The target is a protein chain from the DNA-directed RNA polymerase of Thermoproteota, the archaeal enzyme that copies DNA into RNA. Its site is a mostly helical patch, running into neighbouring loops, where aromatic and aliphatic side chains lie among charged ones.

Target sequence: MPNMKQYTERDYIDEKLLMAVDKAAEILAEHISEWSDTIDAYWLLRRHEDEVGIPVTYDIVEQAVEKVRKTLESTDHSVSQVKV

The binder is an antibody Fv, which starts as: VH: QVQLLESGGKLVKPGGSLRLSCAASGFTFSRYHMIWIRQAPGKGLEWISYISSNGRIIIYADSLMGRFTISRDNAKNSLYLQMNSLRTEDTAVYYCARADFEMNPNGFIFLYLEHWGQGTLVTVSS VL: DIVMTQSPLSLPVTPGEPASISCRSSQSYPEYDGRASAEWYLQKPGQSPQLLIYLTSNRASGVPDRFSGSGSGTDFTLKISRVEAEDAGVYYCMQSFKSTITFGGGTKVEIK

Structure prediction before any mutation:
């Protein structure tokens, strides 16, 4: 960012949210066999809230689940496309 | 309609074991988390255990000290509670309940128990 | 661990009069803005508990509008605007925050 004077409290909060979603997705991926739906993921992440770094809300969980799901789908899709 | 029916409650001696069952119907059992609650005669409600829809997340109330095991068989639409080393203070009506979840306006999830079985009585006595 | 403390323990009520039941959690949730919630159940004599209120103030299906819930922070209240004979029983509050479930000790409502 060439102009840092516009960095605000909202920008700081957005950065913490992004870091929390990434950490949550890592935790969900590490425990991929333990959860099957978003409620499972919510309960799992609530037990790891210290690692997530901010209070775990459903929105964080939904974004983390979607991130893991997209990674799995992209891997399957990429393999299918390579197979020709 | 949602139906839950506990069975297996009976008189057992201290130190004994007993397995309770909860038969579910009227909903897709494998999509729902399940809960055991008990109530000693003349006493309040006490949560015992929670099991996730796929059976892989299990939480026990601290007071049970590893004597009880919750499990489920999704192919049979059944929830179980294995109780070992039974004590007189385990005398209670045991309920199964279906966990439902709702999000509050601030994004936190809370569970509520709209569907309960009728309960099964376990009596632990010499 | 969160303790839910109900008061009163016993509440005799004349039919047609209001009733109010309090439930207080032992733990505030200062790190989670707007995170207070409680559920309310009625257990009529000889019956399983039935859900009355979820998420502090939402009435469950089929629950009459004479029942209302409110609260914030650690303090929750169930009100019955005009008690009827069928409202007799034991009322329990519940919380499920932090992945554990705790019930209050119960309030026995008796119709005089």

Numbering runs sequentially along each chain, not by an antibody convention. Every structure and outcome here is computed, and no affinity has been measured.

At the outset, the heavy-chain loops meet the target around Glu34, Ile39, Asp40, Tyr42, Trp43 and Pro55 to Tyr58, while the light chain reaches Trp43, Glu49 and Pro55. Each round edits the best design so far, the incumbent, and is judged against it.

## Round 1

We begin with heavy-chain R56L and light-chain E31F, and computed binding stays about level. In CDR-H2, Arg56 rests against the target's Ser33 and Glu34 and hydrogen-bonds to the Ser33 backbone. Leucine keeps only the Glu34 contact, so that bond appears dispensable. Light-chain position 31 just grazes target Pro55 either way. We keep neither edit.

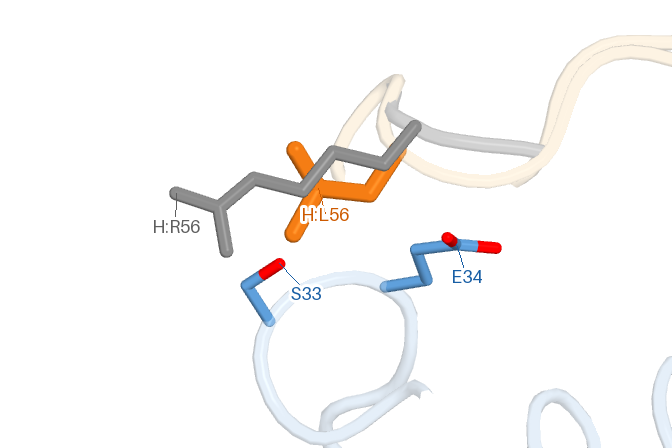
Heavy-chain R56L beside target Ser33 and Glu34, with the old side chain gray, the new one orange and target residues blue, as in all the close-ups. In every panel, a dashed line is a polar contact in that particular model; some don't hold up in repeat predictions, and the text doesn't count them.

## Round 2

Heavy-chain R56Y with M103I leaves predicted affinity essentially unchanged. Tyrosine lies against target Ser33 and Glu34 without arginine's hydrogen bond, and in CDR-H3 isoleucine takes over methionine's contact with target Tyr58. Similar surfaces stay covered, which may explain the tie. The incumbent stands.

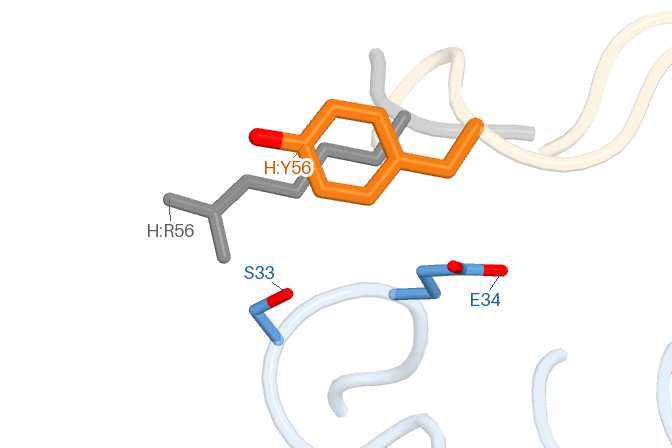
Heavy-chain R56Y with target Ser33 and Glu34.

## Round 3

Heavy-chain N54L makes no real difference to computed binding. This CDR-H2 asparagine only skims target Glu34, Trp35, Ser36 and Asp40, and leucine only skims Ser36. Heavy-chain Arg56 also loses its bond to Ser33, again with no evident cost. Asparagine stays.

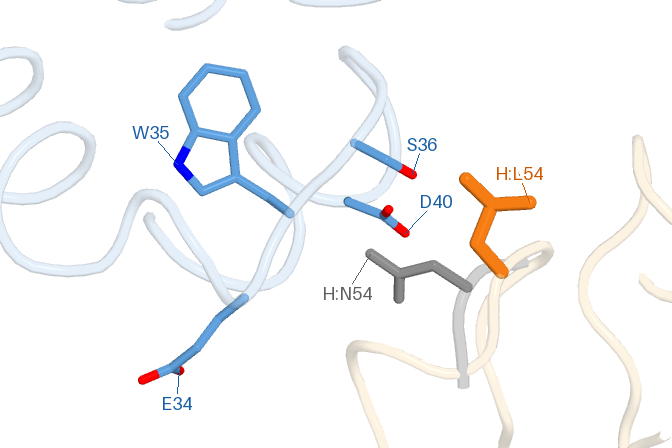
Heavy-chain N54L near target Glu34, Trp35, Ser36 and Asp40.

## Round 4

With heavy-chain I109M, predicted affinity holds steady. Both side chains nestle against target Tyr42 and Tyr58, and the backbone hydrogen bond from this CDR-H3 position to Tyr42 survives. Either hydrophobic shape seems to suit those rings, and we retain isoleucine.

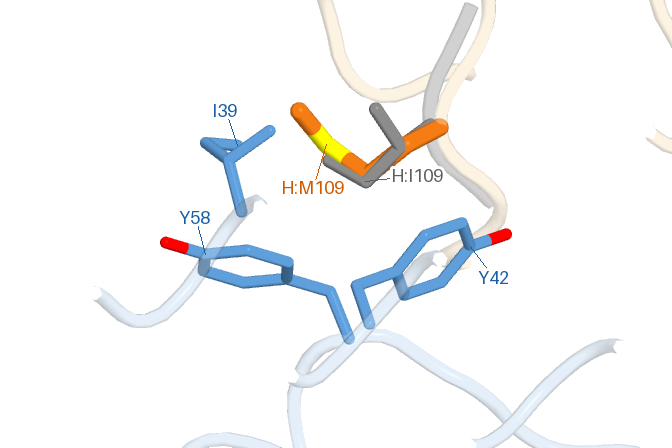
Heavy-chain I109M with target Ile39, Tyr42 and Tyr58.

## Round 5

Heavy-chain H33Y sends computed binding sharply up. In CDR-H1, histidine sits against target Ile39 and Asp40. Tyrosine keeps Ile39, reaches Trp43 and hydrogen-bonds to Asp40. A larger ring with a hydroxyl plausibly suits a spot where hydrophobic surface adjoins a carboxylate.

Elsewhere on the heavy chain, Asn54 gains a hydrogen bond to target Ser36, Phe108 picks up Arg46 and Val56, and Tyr50 lets go of Trp43. This design becomes the incumbent.

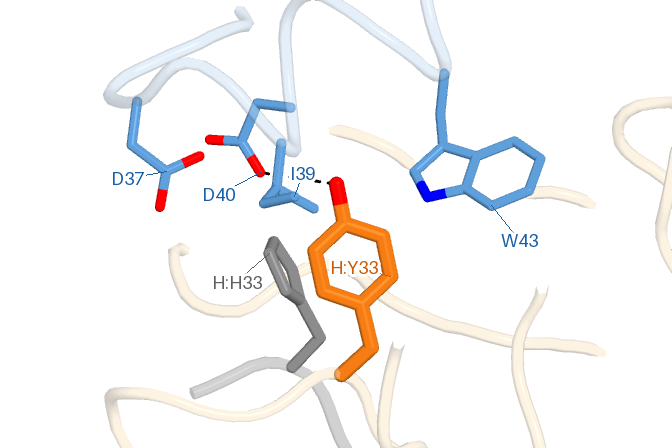
Heavy-chain H33Y with target Asp37, Ile39, Asp40 and Trp43.

## Round 6

Heavy-chain S52D plus N106R gives a far poorer predicted binder. Ser52, in CDR-H2, hardly meets target Asp40, but aspartate puts a negative charge close to that acid. Position 106, in CDR-H3, only brushes target Thr57 before and after. Repulsion is the likely culprit, though the pair isn't separated. Both edits are dropped.

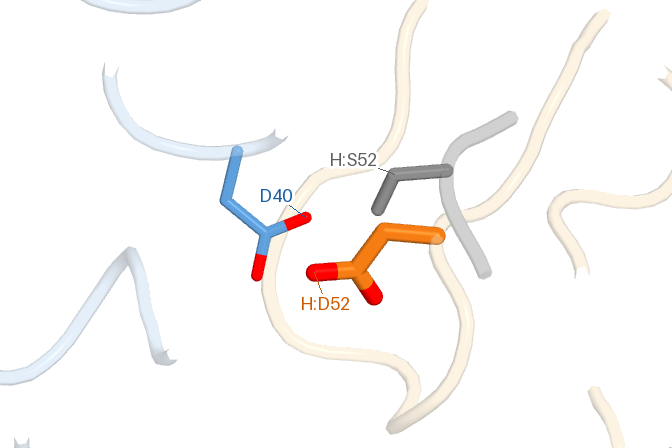
Heavy-chain S52D beside target Asp40.

## Round 7

For heavy-chain R56D and I109K, predicted affinity is much lower. Position 56 gives up target Glu34 and scarcely reaches Ser36. Lys109 keeps Tyr42 and Tyr58, trades Trp43 for Ile39 and adds a backbone hydrogen bond to Arg46. The salt bridge to target Glu49 passes from light-chain Lys98 to Arg35.

An acid near Glu34 could be costly, and so could a charge among aromatic rings, but we can't divide the blame. The incumbent remains.

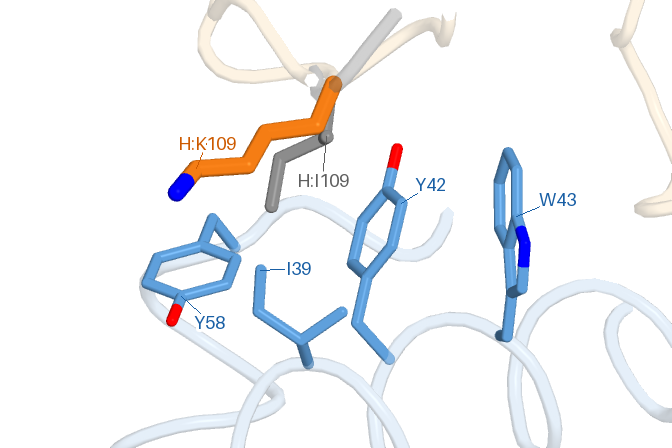
Heavy-chain I109K among target Ile39, Tyr42, Trp43 and Tyr58.

## Round 8

Light-chain D33E and K98Q are computed to be roughly neutral. Position 33 has no lasting target contact in either form. In CDR-L3, Lys98 forms a salt bridge with target Glu49 but also sits near the positive Arg46. Glutamine removes both attraction and repulsion, which perhaps cancel. Neither edit goes forward.

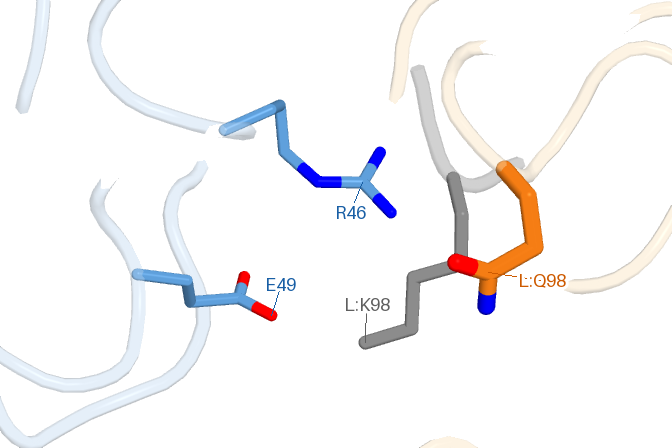
Light-chain K98Q with target Arg46 and Glu49.

## Round 9

Computed binding goes down with light-chain S96G and S99F, both in CDR-L3. Position 96 stays at the fringe of target Trp43. Ser99 fits against Trp43 and Arg47, whereas phenylalanine keeps only Arg47. Light-chain Arg35 replaces Lys98 at target Glu49 and comes near the like-charged Arg46, which heavy-chain Phe108 releases. Bulk at 99 or glycine's flexibility may unsettle the loop. We keep both serines.

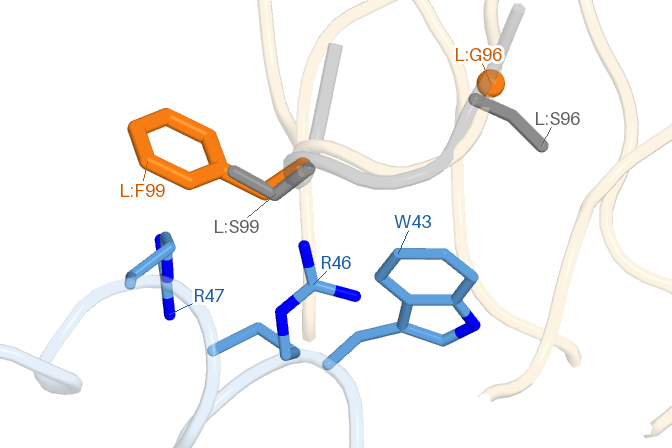
Light-chain S99F and S96G with target Trp43, Arg46 and Arg47.

## Round 10

Heavy-chain F101V and light-chain P30M leave predicted affinity about where it was. Phe101, in CDR-H3, leans on target Ile39 and Trp43, while valine barely reaches Ile39. Light-chain position 30 has no stable contact either way. Heavy-chain Asn54 loses its Ser36 bond, but Leu111 moves onto Trp43, possibly compensating for the missing ring. The incumbent is unchanged.

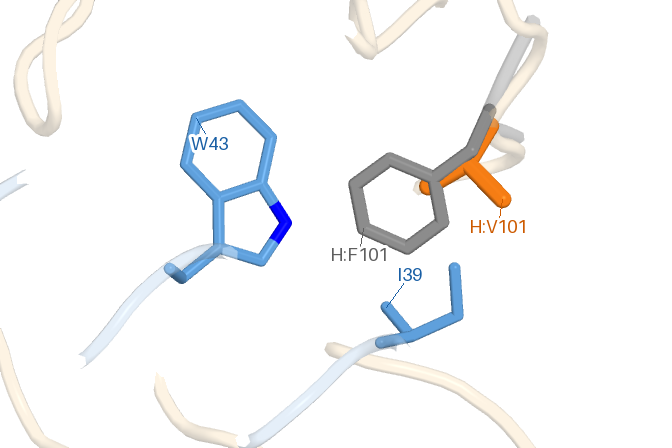
Heavy-chain F101V with target Ile39 and Trp43.

## Round 11

Heavy-chain N106Y with L111N makes a better predicted binder. Position 106 still only grazes target Thr57, and neither residue at 111 holds a steady contact. Light-chain Tyr32 even loses Pro55, and Lys98 its bridge to Glu49. The contacts don't explain this gain. Both CDR-H3 edits enter the incumbent.

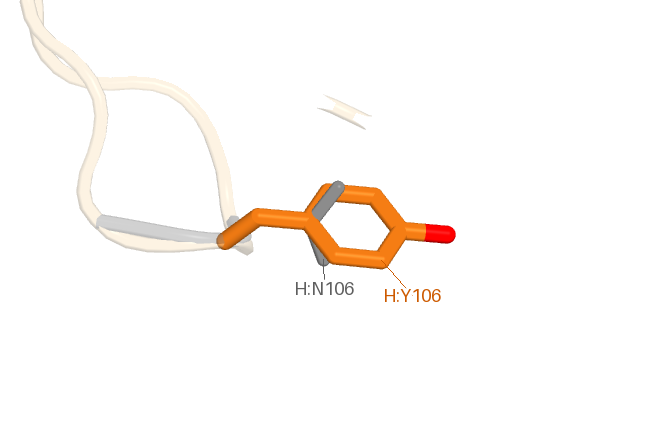
Heavy-chain N106Y, with no target residue close enough to be drawn.

## Round 12

Heavy-chain Y33K is computed to be strongly unfavorable. Tyrosine touches target Ile39 and Trp43 and bonds to Asp40; with lysine, the complex can't be modelled reliably, so we have no new contacts to read. You might expect lysine to pair with Asp40, but both histidine and tyrosine fare better, suggesting that a ring matters more than a charge. Tyrosine stays.

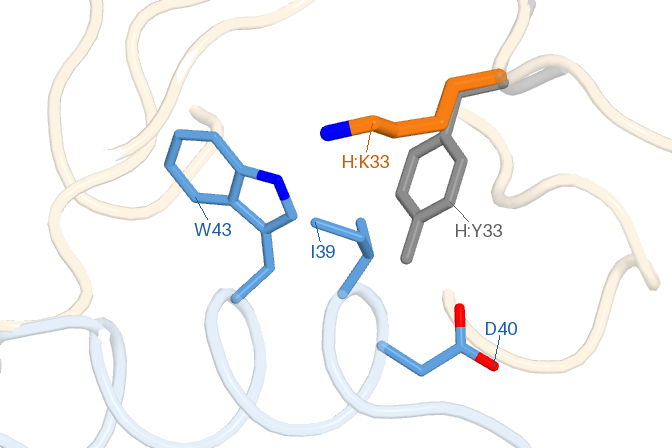
Heavy-chain Y33K laid onto the earlier design's pose, with target Ile39, Asp40 and Trp43.

## Round 13

After light-chain F97Q, computed binding scarcely moves. This CDR-L3 position stops leaning on target Arg46 but keeps its backbone hydrogen bond to it, so the ring apparently adds little. We leave phenylalanine in place.

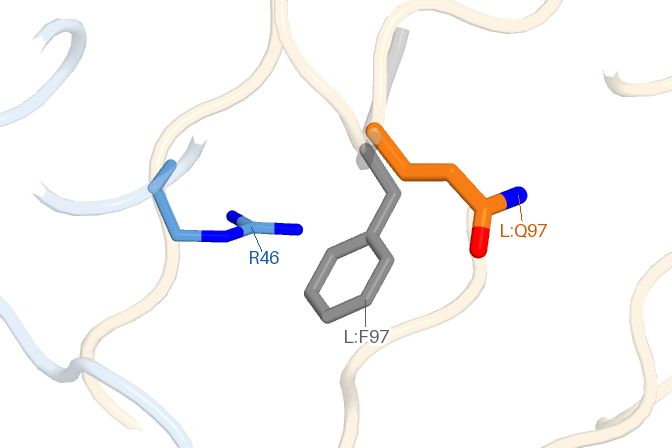
Light-chain F97Q beside target Arg46.

## Round 14

Heavy-chain Y106Q and F108L bring predicted affinity down steeply. Position 106 remains marginal to target Thr57. Phe108 spreads across Pro55, Val56 and Thr57, and leucine holds only Thr57. Light-chain Tyr32 regains Pro55 and Ser99 meets Trp43, while Phe97 slips off Arg46.

Lost coverage of the target loop is a reasonable explanation, but Tyr106 arrived in a favorable pair, so its removal may count too. Both edits are discarded.

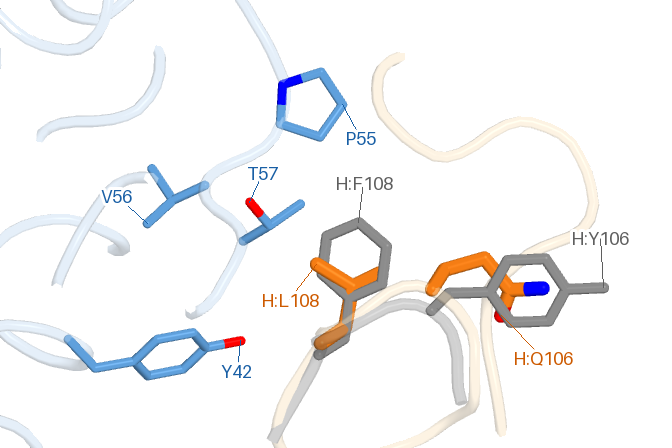
Heavy-chain F108L and Y106Q with target Tyr42, Pro55, Val56 and Thr57.

## Round 15

With heavy-chain I57L and light-chain R35Y, predicted affinity is higher. In CDR-H2, leucine keeps isoleucine's contacts with target Glu34 and Asp40, reaches Leu44 and adds a backbone-to-backbone hydrogen bond with Glu34. In CDR-L1, tyrosine keeps arginine's contact with Pro55, and also lies against Glu49 and hydrogen-bonds to it.

Light-chain Tyr29 and Tyr32 join it on Pro55, Lys98 bridges to target Asp50, and Phe97 leaves Arg46. Rings suit proline's nonpolar face, and leucine's shape may fit better, so either edit could be responsible. Both are kept.

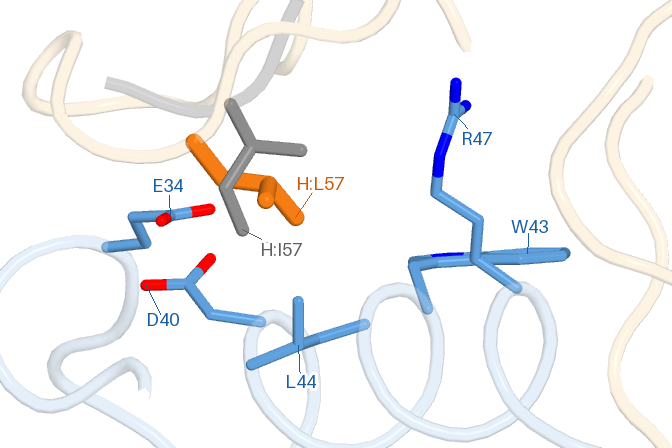
Heavy-chain I57L with target Glu34, Asp40, Trp43, Leu44 and Arg47.

## What this target wants

That last incumbent is the best overall, a far better predicted binder than the start, with a confidently modelled interface. It carries heavy-chain H33Y, I57L, N106Y and L111N, and light-chain R35Y.

Final sequence: VH: QVQLLESGGKLVKPGGSLRLSCAASGFTFSRYYMIWIRQAPGKGLEWISYISSNGRLIIYADSLMGRFTISRDNAKNSLYLQMNSLRTEDTAVYYCARADFEMNPYGFIFNYLEHWGQGTLVTVSS VL: DIVMTQSPLSLPVTPGEPASISCRSSQSYPEYDGYASAEWYLQKPGQSPQLLIYLTSNRASGVPDRFSGSGSGTDFTLKISRVEAEDAGVYYCMQSFKSTITFGGGTKVEIK

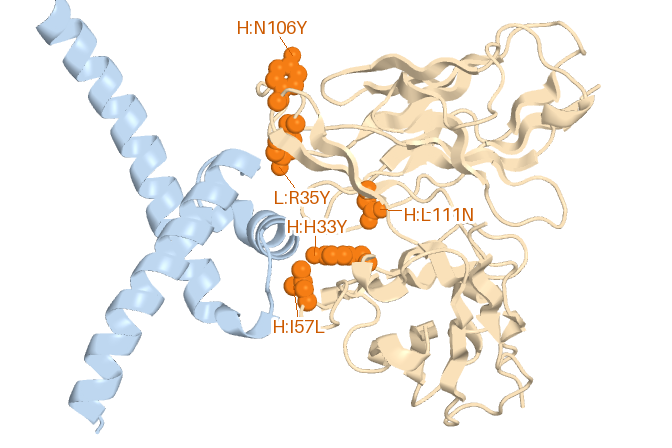
The whole final complex, target pale blue and binder pale orange, with side chains that differ from the start as orange spheres.

Most clearly, the predictions favor tyrosine at heavy-chain 33, covering target Ile39 and Trp43 while bonding to Asp40. In CDR-H3, they favor keeping phenylalanine at 108 over the Pro55 to Thr57 loop and a hydrophobic residue at 109 between Tyr42 and Tyr58, with backbone bonds from 109 and Gly107 to those tyrosines.

On evidence from pairs, they also favor heavy-chain Leu57 reaching Leu44 together with light-chain Tyr35 at Glu49 and Pro55, and heavy-chain Tyr106 together with Asn111. Heavy-chain 56, 101 and 103 and light-chain 97 and 98 look more forgiving.

The predictions argue against lysine at heavy-chain 33. Less certainly, because these edits come with partners, avoid acids at heavy-chain 52 and 56 near the target's Asp40 and Glu34, lysine at 109, a smaller side chain at 108, and bulk at light-chain 99 or glycine at 96.